# Nanobody mutations against a plasmid stabilization protein

The target, a plasmid stabilization protein: MDIELTNFFKKKAQKLIKKDPSLNSALKKQINLFRSNPFYPSLHLHKLQGKRSEQYAIKIKSDLRALSIKSMDKKDTYIFFDLVTHDEY

The starting nanobody, numbered sequentially: EVQLVESGGRLVRTGGSLRLSCAASGSVSSIRFMGWFRQAPGKEREVVALIGVGNDSTWHADFVKGRFTISRDNAKNTVYLQMNSLKPEDTAVYYCAAFNRRTLQWYWGQGTQVTVSS

Backbone model:
Amino acid sequence: MDIELTNFFKKKAQKLIKKDPSLNSALKKQINLFRSNPFYPSLHLHKLQGKRSEQYAIKIKSDLRALSIKSMDKKDTYIFFDLVTHDEY
Amino acid sequence: EVQLVESGGRLVRTGGSLRLSCAASGSVSSIRFMGWFRQAPGKEREVVALIGVGNDSTWHADFVKGRFTISRDNAKNTVYLQMNSLKPEDTAVYYCAAFNRRTLQWYWGQGTQVTVSS
């Protein structure tokens, strides 16, 4: 499974890791799992509302999710564009 | 709710240029991203470019890099797509989109048709 990380995603991750360094390993672990098998149960891959853009969420930590859009132009590529916590939504 | 109104789509020749505009109104305070998607006949809607509200960080799909540029006018709540070096494969309905972080949904405009002739 191919992935792409936007600059928004990378900058948000850097800010969050600065506040909580343990997030670095959690992000690496979950992203690597997604590359290997996006349906791995601990990822909790699920489709978000809005059929028109094929948007998805995976779990990074108990209160942190990564959001993506599935690109149909590239073979099974997910574009990760944001990280959201429970209190952000 | 958020209303998005696109404009600027028209017929242009291969190699030509075109600028799309999208004005956002309504409940815009929770919008964290705006962007452009496109849908060619018989194909699914595809993300073209994204821009962050407030920080203006941009992302462009590989198939448009170097040719298309997204930009935003914060004062007008307006996003633009400058389209250069247009190709017939760029023919599609282009949709303005806004991502509401509170609802975790993309909201859509009506679309504007771009047709690139050879």

Every structure and effect described here comes from a computer model's assessment of the interface, with nothing measured experimentally.

## Mutant 1

In the binder, Gly52 has no steady contact and Asn55 grazes target Phe8. What follows from mutating glycine 52 to tyrosine and asparagine 55 to aspartate?

The model finds binding more likely, and this mutant becomes the parent sequence. Tyr52 rests against target Phe8, Asp55 brushes target Lys11, and binder Arg32 replaces Arg101 in salt bridges to target Asp82 and Glu88. Aromatic packing or charge attraction could explain the gain.

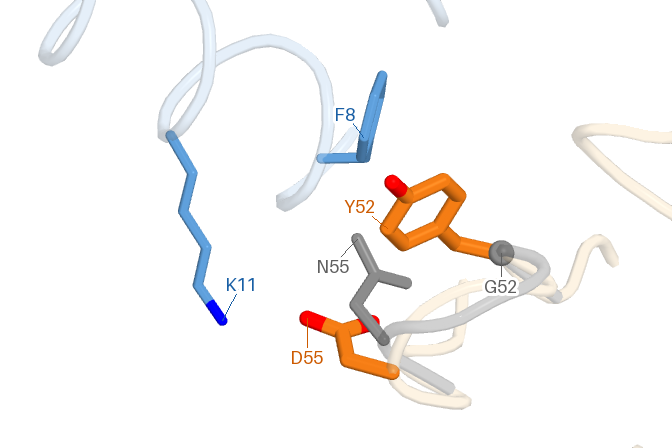
Tyr52 and Asp55 near target Phe8 and Lys11, with old side chains gray, new ones orange and target residues blue. Each close-up shows one of several predicted models, with close polar atoms joined by dashes; the text follows the consensus of the predictions, so the two can differ.

## Mutant 2

Binder Leu50 meets target Ile69, Asp55 brushes target Lys11, and Ser57 has no steady partner. What about leucine 50 to isoleucine, aspartate 55 to tyrosine and serine 57 to arginine?

Binding becomes far less likely, by the model. No reliable pose emerges, so contacts cannot identify the cause.

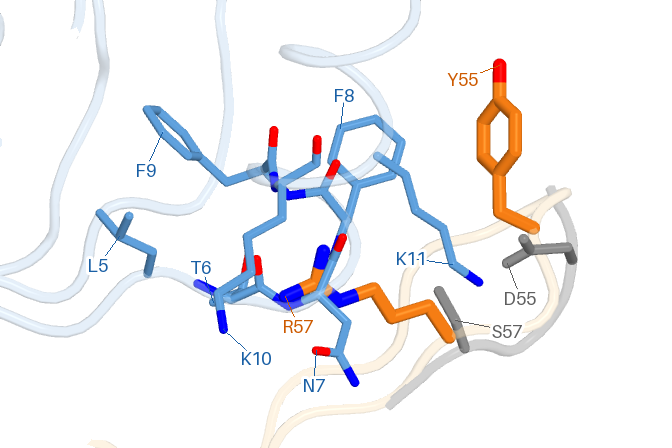
Tyr55 and Arg57, overlaid on the parent's pose, beside target Leu5 through Lys11.

## Mutant 3

Binder Asp56 makes no lasting target contact. Does aspartate 56 to glycine matter?

The predicted chance of binding hardly moves, and the parent sequence stays. Gly56 also lacks a partner, suggesting that this position contributes little.

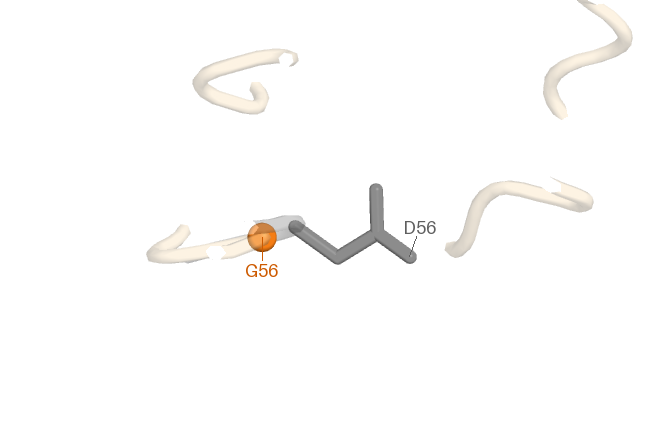
Aspartate 56 to glycine, with no target residue close enough to draw.

## Mutant 4

Binder Leu50 touches target Ile69, Leu104 touches target Val84 and Tyr89, and Trp106 lies against target Gln55, Ile69 and Phe81. Trp106 hydrogen-bonds to that glutamine, and Leu104 shares a backbone hydrogen bond with it. How do leucine 50 to tyrosine, leucine 104 to glutamine and tryptophan 106 to threonine fare?

The model rates this mutant far less likely to bind and cannot place it confidently. Lost hydrophobic packing is a plausible cause, though no mutation is isolated.

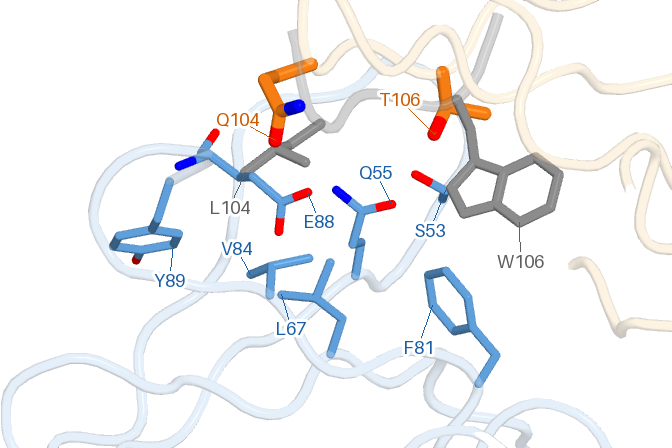
Gln104 and Thr106, overlaid on the parent's pose, near target Gln55, Phe81, Val84 and Tyr89.

## Mutant 5

Binder Phe99 sits against target Leu67 and Phe81, Arg102 skims target Glu88, and Gln105 skims target Gln49 and Gln55. What comes of phenylalanine 99 to valine, arginine 102 to histidine and glutamine 105 to threonine?

Binding is predicted to be less likely. His102 still skims target Glu88 and Thr105 meets target Lys51, but Val99 holds no steady contact. Valine may be too short to reach the hydrophobic patch.

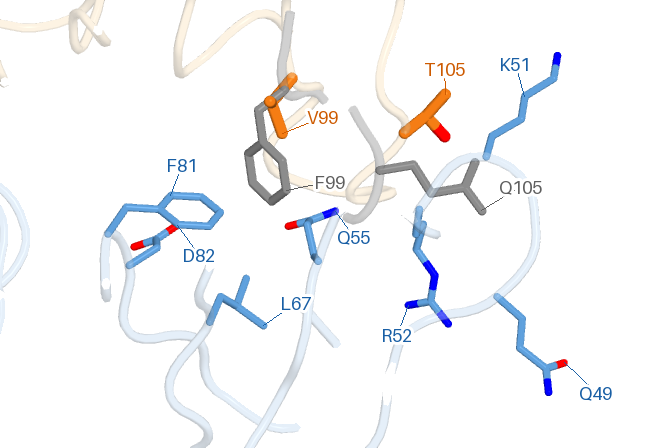
Val99 and Thr105 with target Gln49, Lys51, Leu67 and Phe81.

## Mutant 6

Binder Arg32 pairs with target Asp82 and Glu88. Trp59 hydrogen-bonds to target Glu4 and covers Thr6 and Ile79, while binder Trp106 engages target Gln55, Ile69 and Phe81. What happens with arginine 32 to glycine, tryptophan 59 to leucine and tryptophan 106 to histidine?

The modelled likelihood of binding falls sharply, leaving no trustworthy pose. Shrinking these side chains together probably sacrifices both packing and charge pairing.

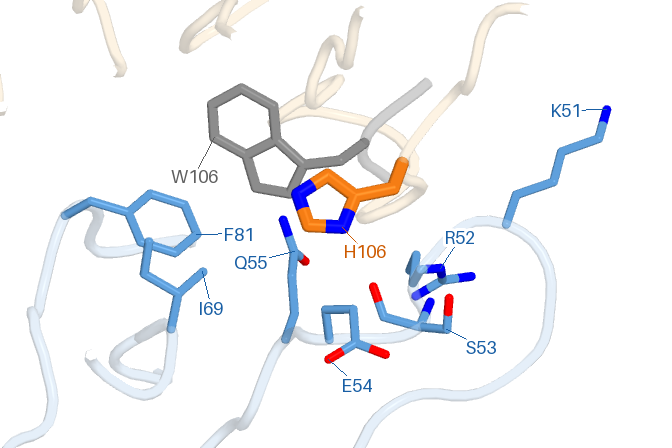
Tryptophan 106 to histidine near target Gln55, Ile69 and Phe81.

## Mutant 7

Binder Arg32 bridges to target Asp82 and Glu88, near the like-charged target Lys12. What does arginine 32 to tyrosine do alone?

It leaves the nanobody far less likely to bind, by the model, and its placement uncertain. Neutral tyrosine cannot form salt bridges, which may matter in this parent sequence.

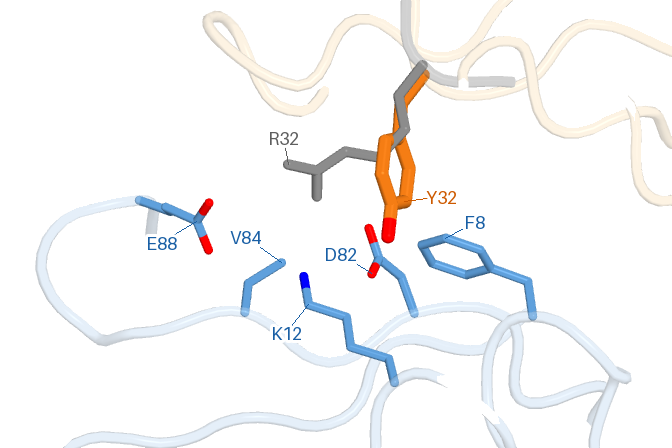
Tyr32, overlaid on the parent's pose, near target Lys12, Asp82 and Glu88.

## Mutant 8

Alongside binder Arg32's salt bridges, Phe99 contacts target Leu67 and Phe81, and Arg101 grazes target Glu88. What is the effect of arginine 32 to leucine, phenylalanine 99 to methionine and arginine 101 to lysine?

The model judges binding much less likely and offers no dependable pose. Given mutant 7, losing Arg32 might suffice, although the other mutations could contribute.

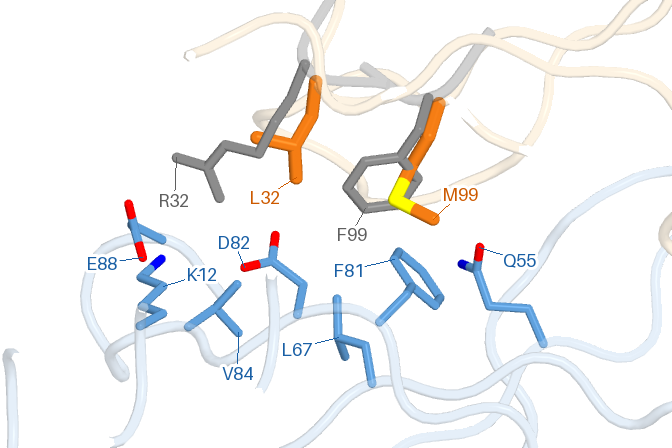
Leu32 and Met99, overlaid on the parent's pose, near target Leu67, Phe81, Asp82 and Glu88.

## Mutant 9

Binder Phe33 nestles against target Phe8, Phe81 and Asp82, while binder Arg32 and Arg101 both reach target Glu88. What about arginine 32 to phenylalanine, phenylalanine 33 to glutamate and arginine 101 to glycine?

This combination is far less likely to bind in the prediction, with no convincing placement. Removing positive charges and adding a carboxylate probably suits this acidic and aromatic surface poorly.

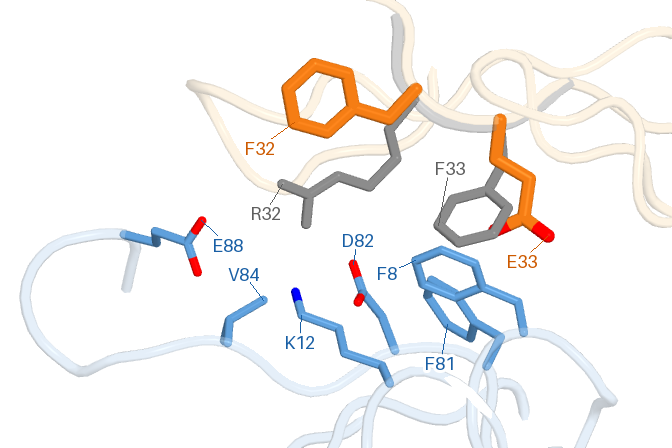
Phe32 and Glu33, overlaid on the parent's pose, near target Phe8, Phe81, Asp82 and Glu88.

## Mutant 10

Binder Asp55 lightly touches target Lys11. How does aspartate 55 to alanine fare?

By the model, it is less likely to bind. Ala55 has no steady contact, and binder Glu46 loses hydrogen bonds to target Ser71 and the Met72 backbone. Aspartate's attraction to the lysine may help even without close packing.

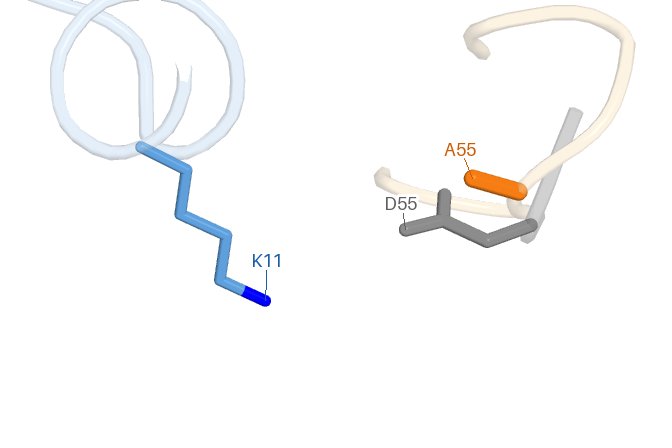
Aspartate 55 to alanine beside target Lys11.

## Mutant 11

Binder Tyr52 leans on target Phe8. What follows from tyrosine 52 to asparagine?

The computed likelihood of binding rises, making this the parent sequence. Asn52 still touches target Phe8, now joined by binder Leu50 and Trp59, and Gln105 hydrogen-bonds to target Gln49. The smaller residue may let its neighbours close in. Binder Arg32 loses its salt bridges, so these are apparently not always required.

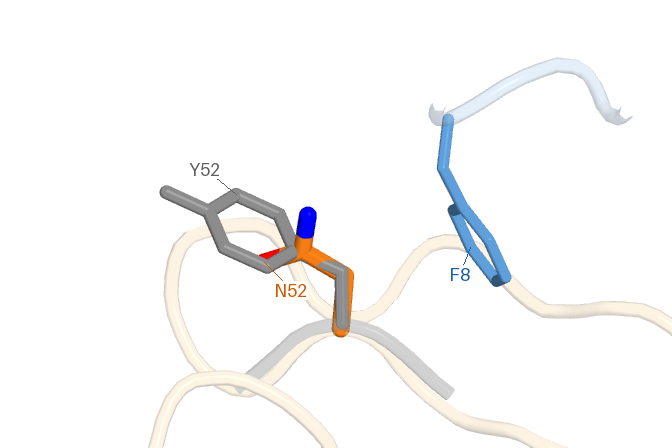
Tyrosine 52 to asparagine beside target Phe8.

## Mutant 12

Binder Thr58 skims target Asn7 and Phe8, and Phe99 contacts target Leu67 and Phe81. What do threonine 58 to alanine and phenylalanine 99 to leucine do?

The model finds binding about equally likely, so neither is kept. Ala58 has no steady partner, Leu99 retains target Phe81, and binder Arg32's salt bridges return. Leucine seems long enough to preserve packing that valine loses.

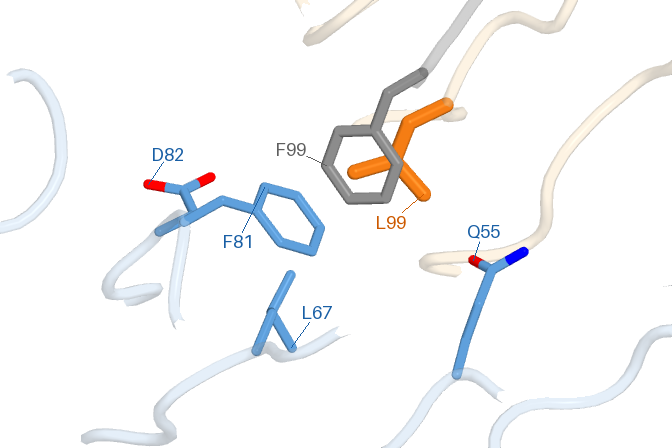
Leu99 with target Gln55, Leu67, Phe81 and Asp82.

## Mutant 13

Binder Asn52 touches target Phe8, and Phe99 meets target Leu67 and Phe81. What about asparagine 52 to tyrosine with phenylalanine 99 to leucine?

Predicted prospects for binding are essentially unchanged, and the parent sequence stands. Tyr52 contacts target Phe8, and Leu99 contacts target Phe81. Binder Arg32 regains its salt bridges while Gln105 loses its hydrogen bond, perhaps an even trade.

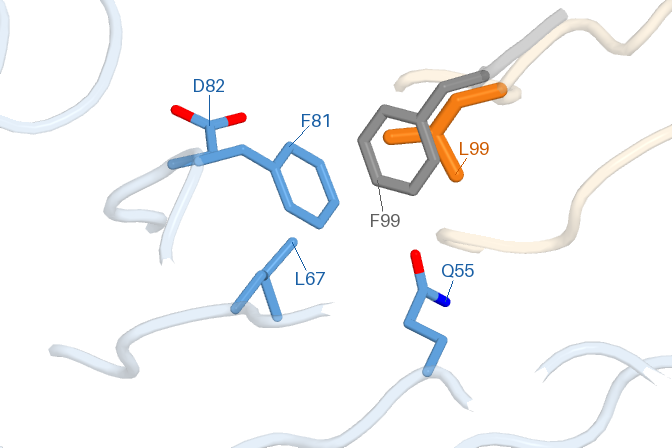
Phenylalanine 99 to leucine among target Gln55, Leu67, Phe81 and Asp82.

## Mutant 14

Binder Phe33 lies against target Phe8, Phe81 and Asp82, Asn52 against target Phe8, and Phe99 against target Leu67 and Phe81. What comes of phenylalanine 33 to tryptophan, asparagine 52 to tyrosine and phenylalanine 99 to leucine?

This mutant is more likely to bind, by the model, and becomes the parent sequence. Tyr52 and Leu99 pack as in mutant 13, which differs only at position 33, so the gain traces to tryptophan. Trp33 keeps phenylalanine's contacts and adds a hydrogen bond to target Asp82, probably through its ring NH, which may explain the advantage.

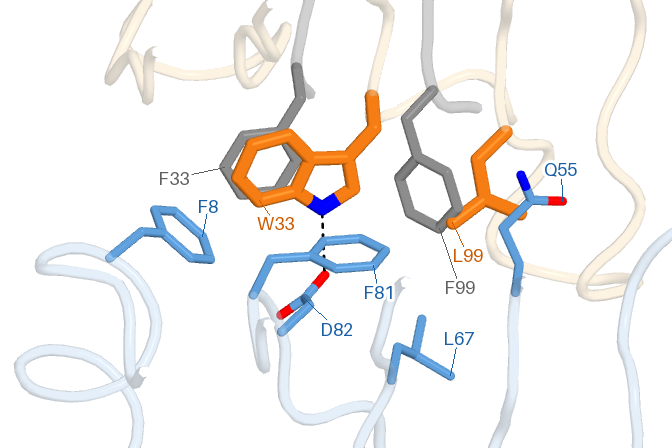
Trp33 and Leu99 with target Phe8, Leu67, Phe81 and Asp82.

## Mutant 15

Binder Trp33 touches target Phe8 and Phe81 and hydrogen-bonds to Asp82, while binder Tyr52 also meets Phe8. How do tryptophan 33 to isoleucine and tyrosine 52 to lysine fare?

They make binding less likely in the model. Ile33 keeps both target phenylalanines and Lys52 keeps Phe8, but position 33 no longer reaches target Asp82. That loss is a plausible cause, though the lysine could also contribute.

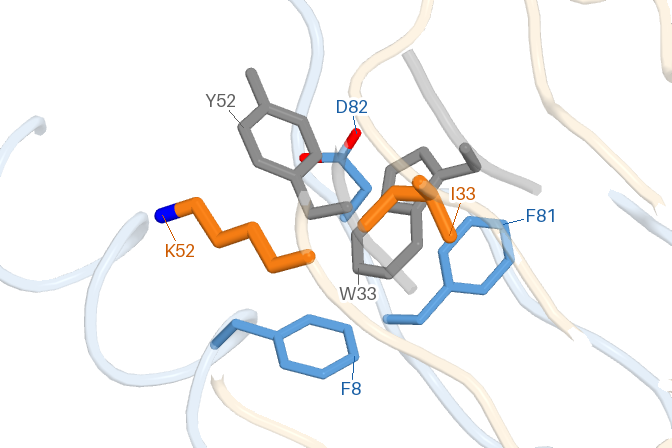
Ile33 and Lys52 with target Phe8, Phe81 and Asp82.

## Mutant 16

Neither binder Val28 nor Gln105 now holds a steady target contact. What happens with valine 28 to threonine and glutamine 105 to arginine?

Binding is about as likely as before, by the model, and the parent sequence stays. Thr28 finds no partner, and Arg105's new contact with target Gln49 apparently adds little.

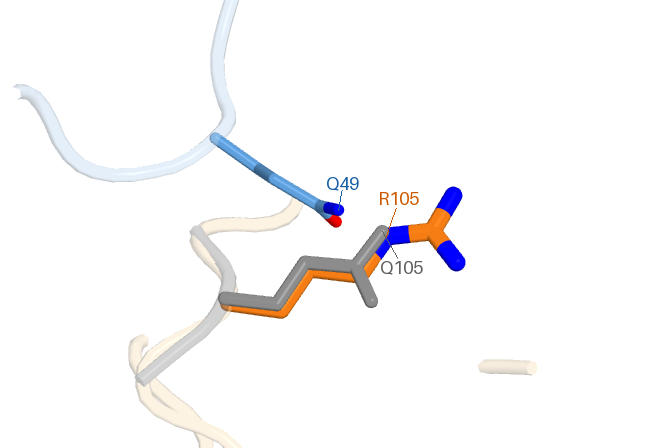
Glutamine 105 to arginine beside target Gln49.

## What the predictions favor

The best design overall is mutant 14: EVQLVESGGRLVRTGGSLRLSCAASGSVSSIRWMGWFRQAPGKEREVVALIYVGDDSTWHADFVKGRFTISRDNAKNTVYLQMNSLKPEDTAVYYCAALNRRTLQWYWGQGTQVTVSS

It differs from the start by Trp33, Tyr52, Asp55 and Leu99, and the model rates it far more likely to bind, with a confidently predicted interface.

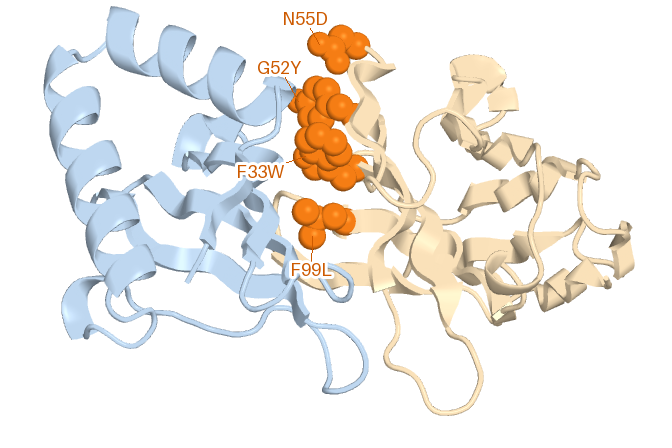
The final complex, with the target pale blue, the binder pale orange and side chains that differ from the start as orange spheres.

The predictions favor hydrophobic cover for target Phe8, Ile69 and Phe81, with polar partners around them. Binder position 33 does best with tryptophan, which both packs and hydrogen-bonds to target Asp82. Position 52 accepts tyrosine or asparagine, position 99 phenylalanine or leucine, and position 55 prefers aspartate to alanine. Binder Leu50, Trp59, Leu104 and Trp106 supply further packing, although none is tested alone.

Target Asp82 and Glu88 appear to favor a nearby arginine, a role that binder Arg101 fills in the final design. The predictions argue against replacing binder Arg32 and, on the evidence of combined mutations, against an acidic or smaller residue at 33, valine at 99, or shrinking the tryptophans at 59 and 106.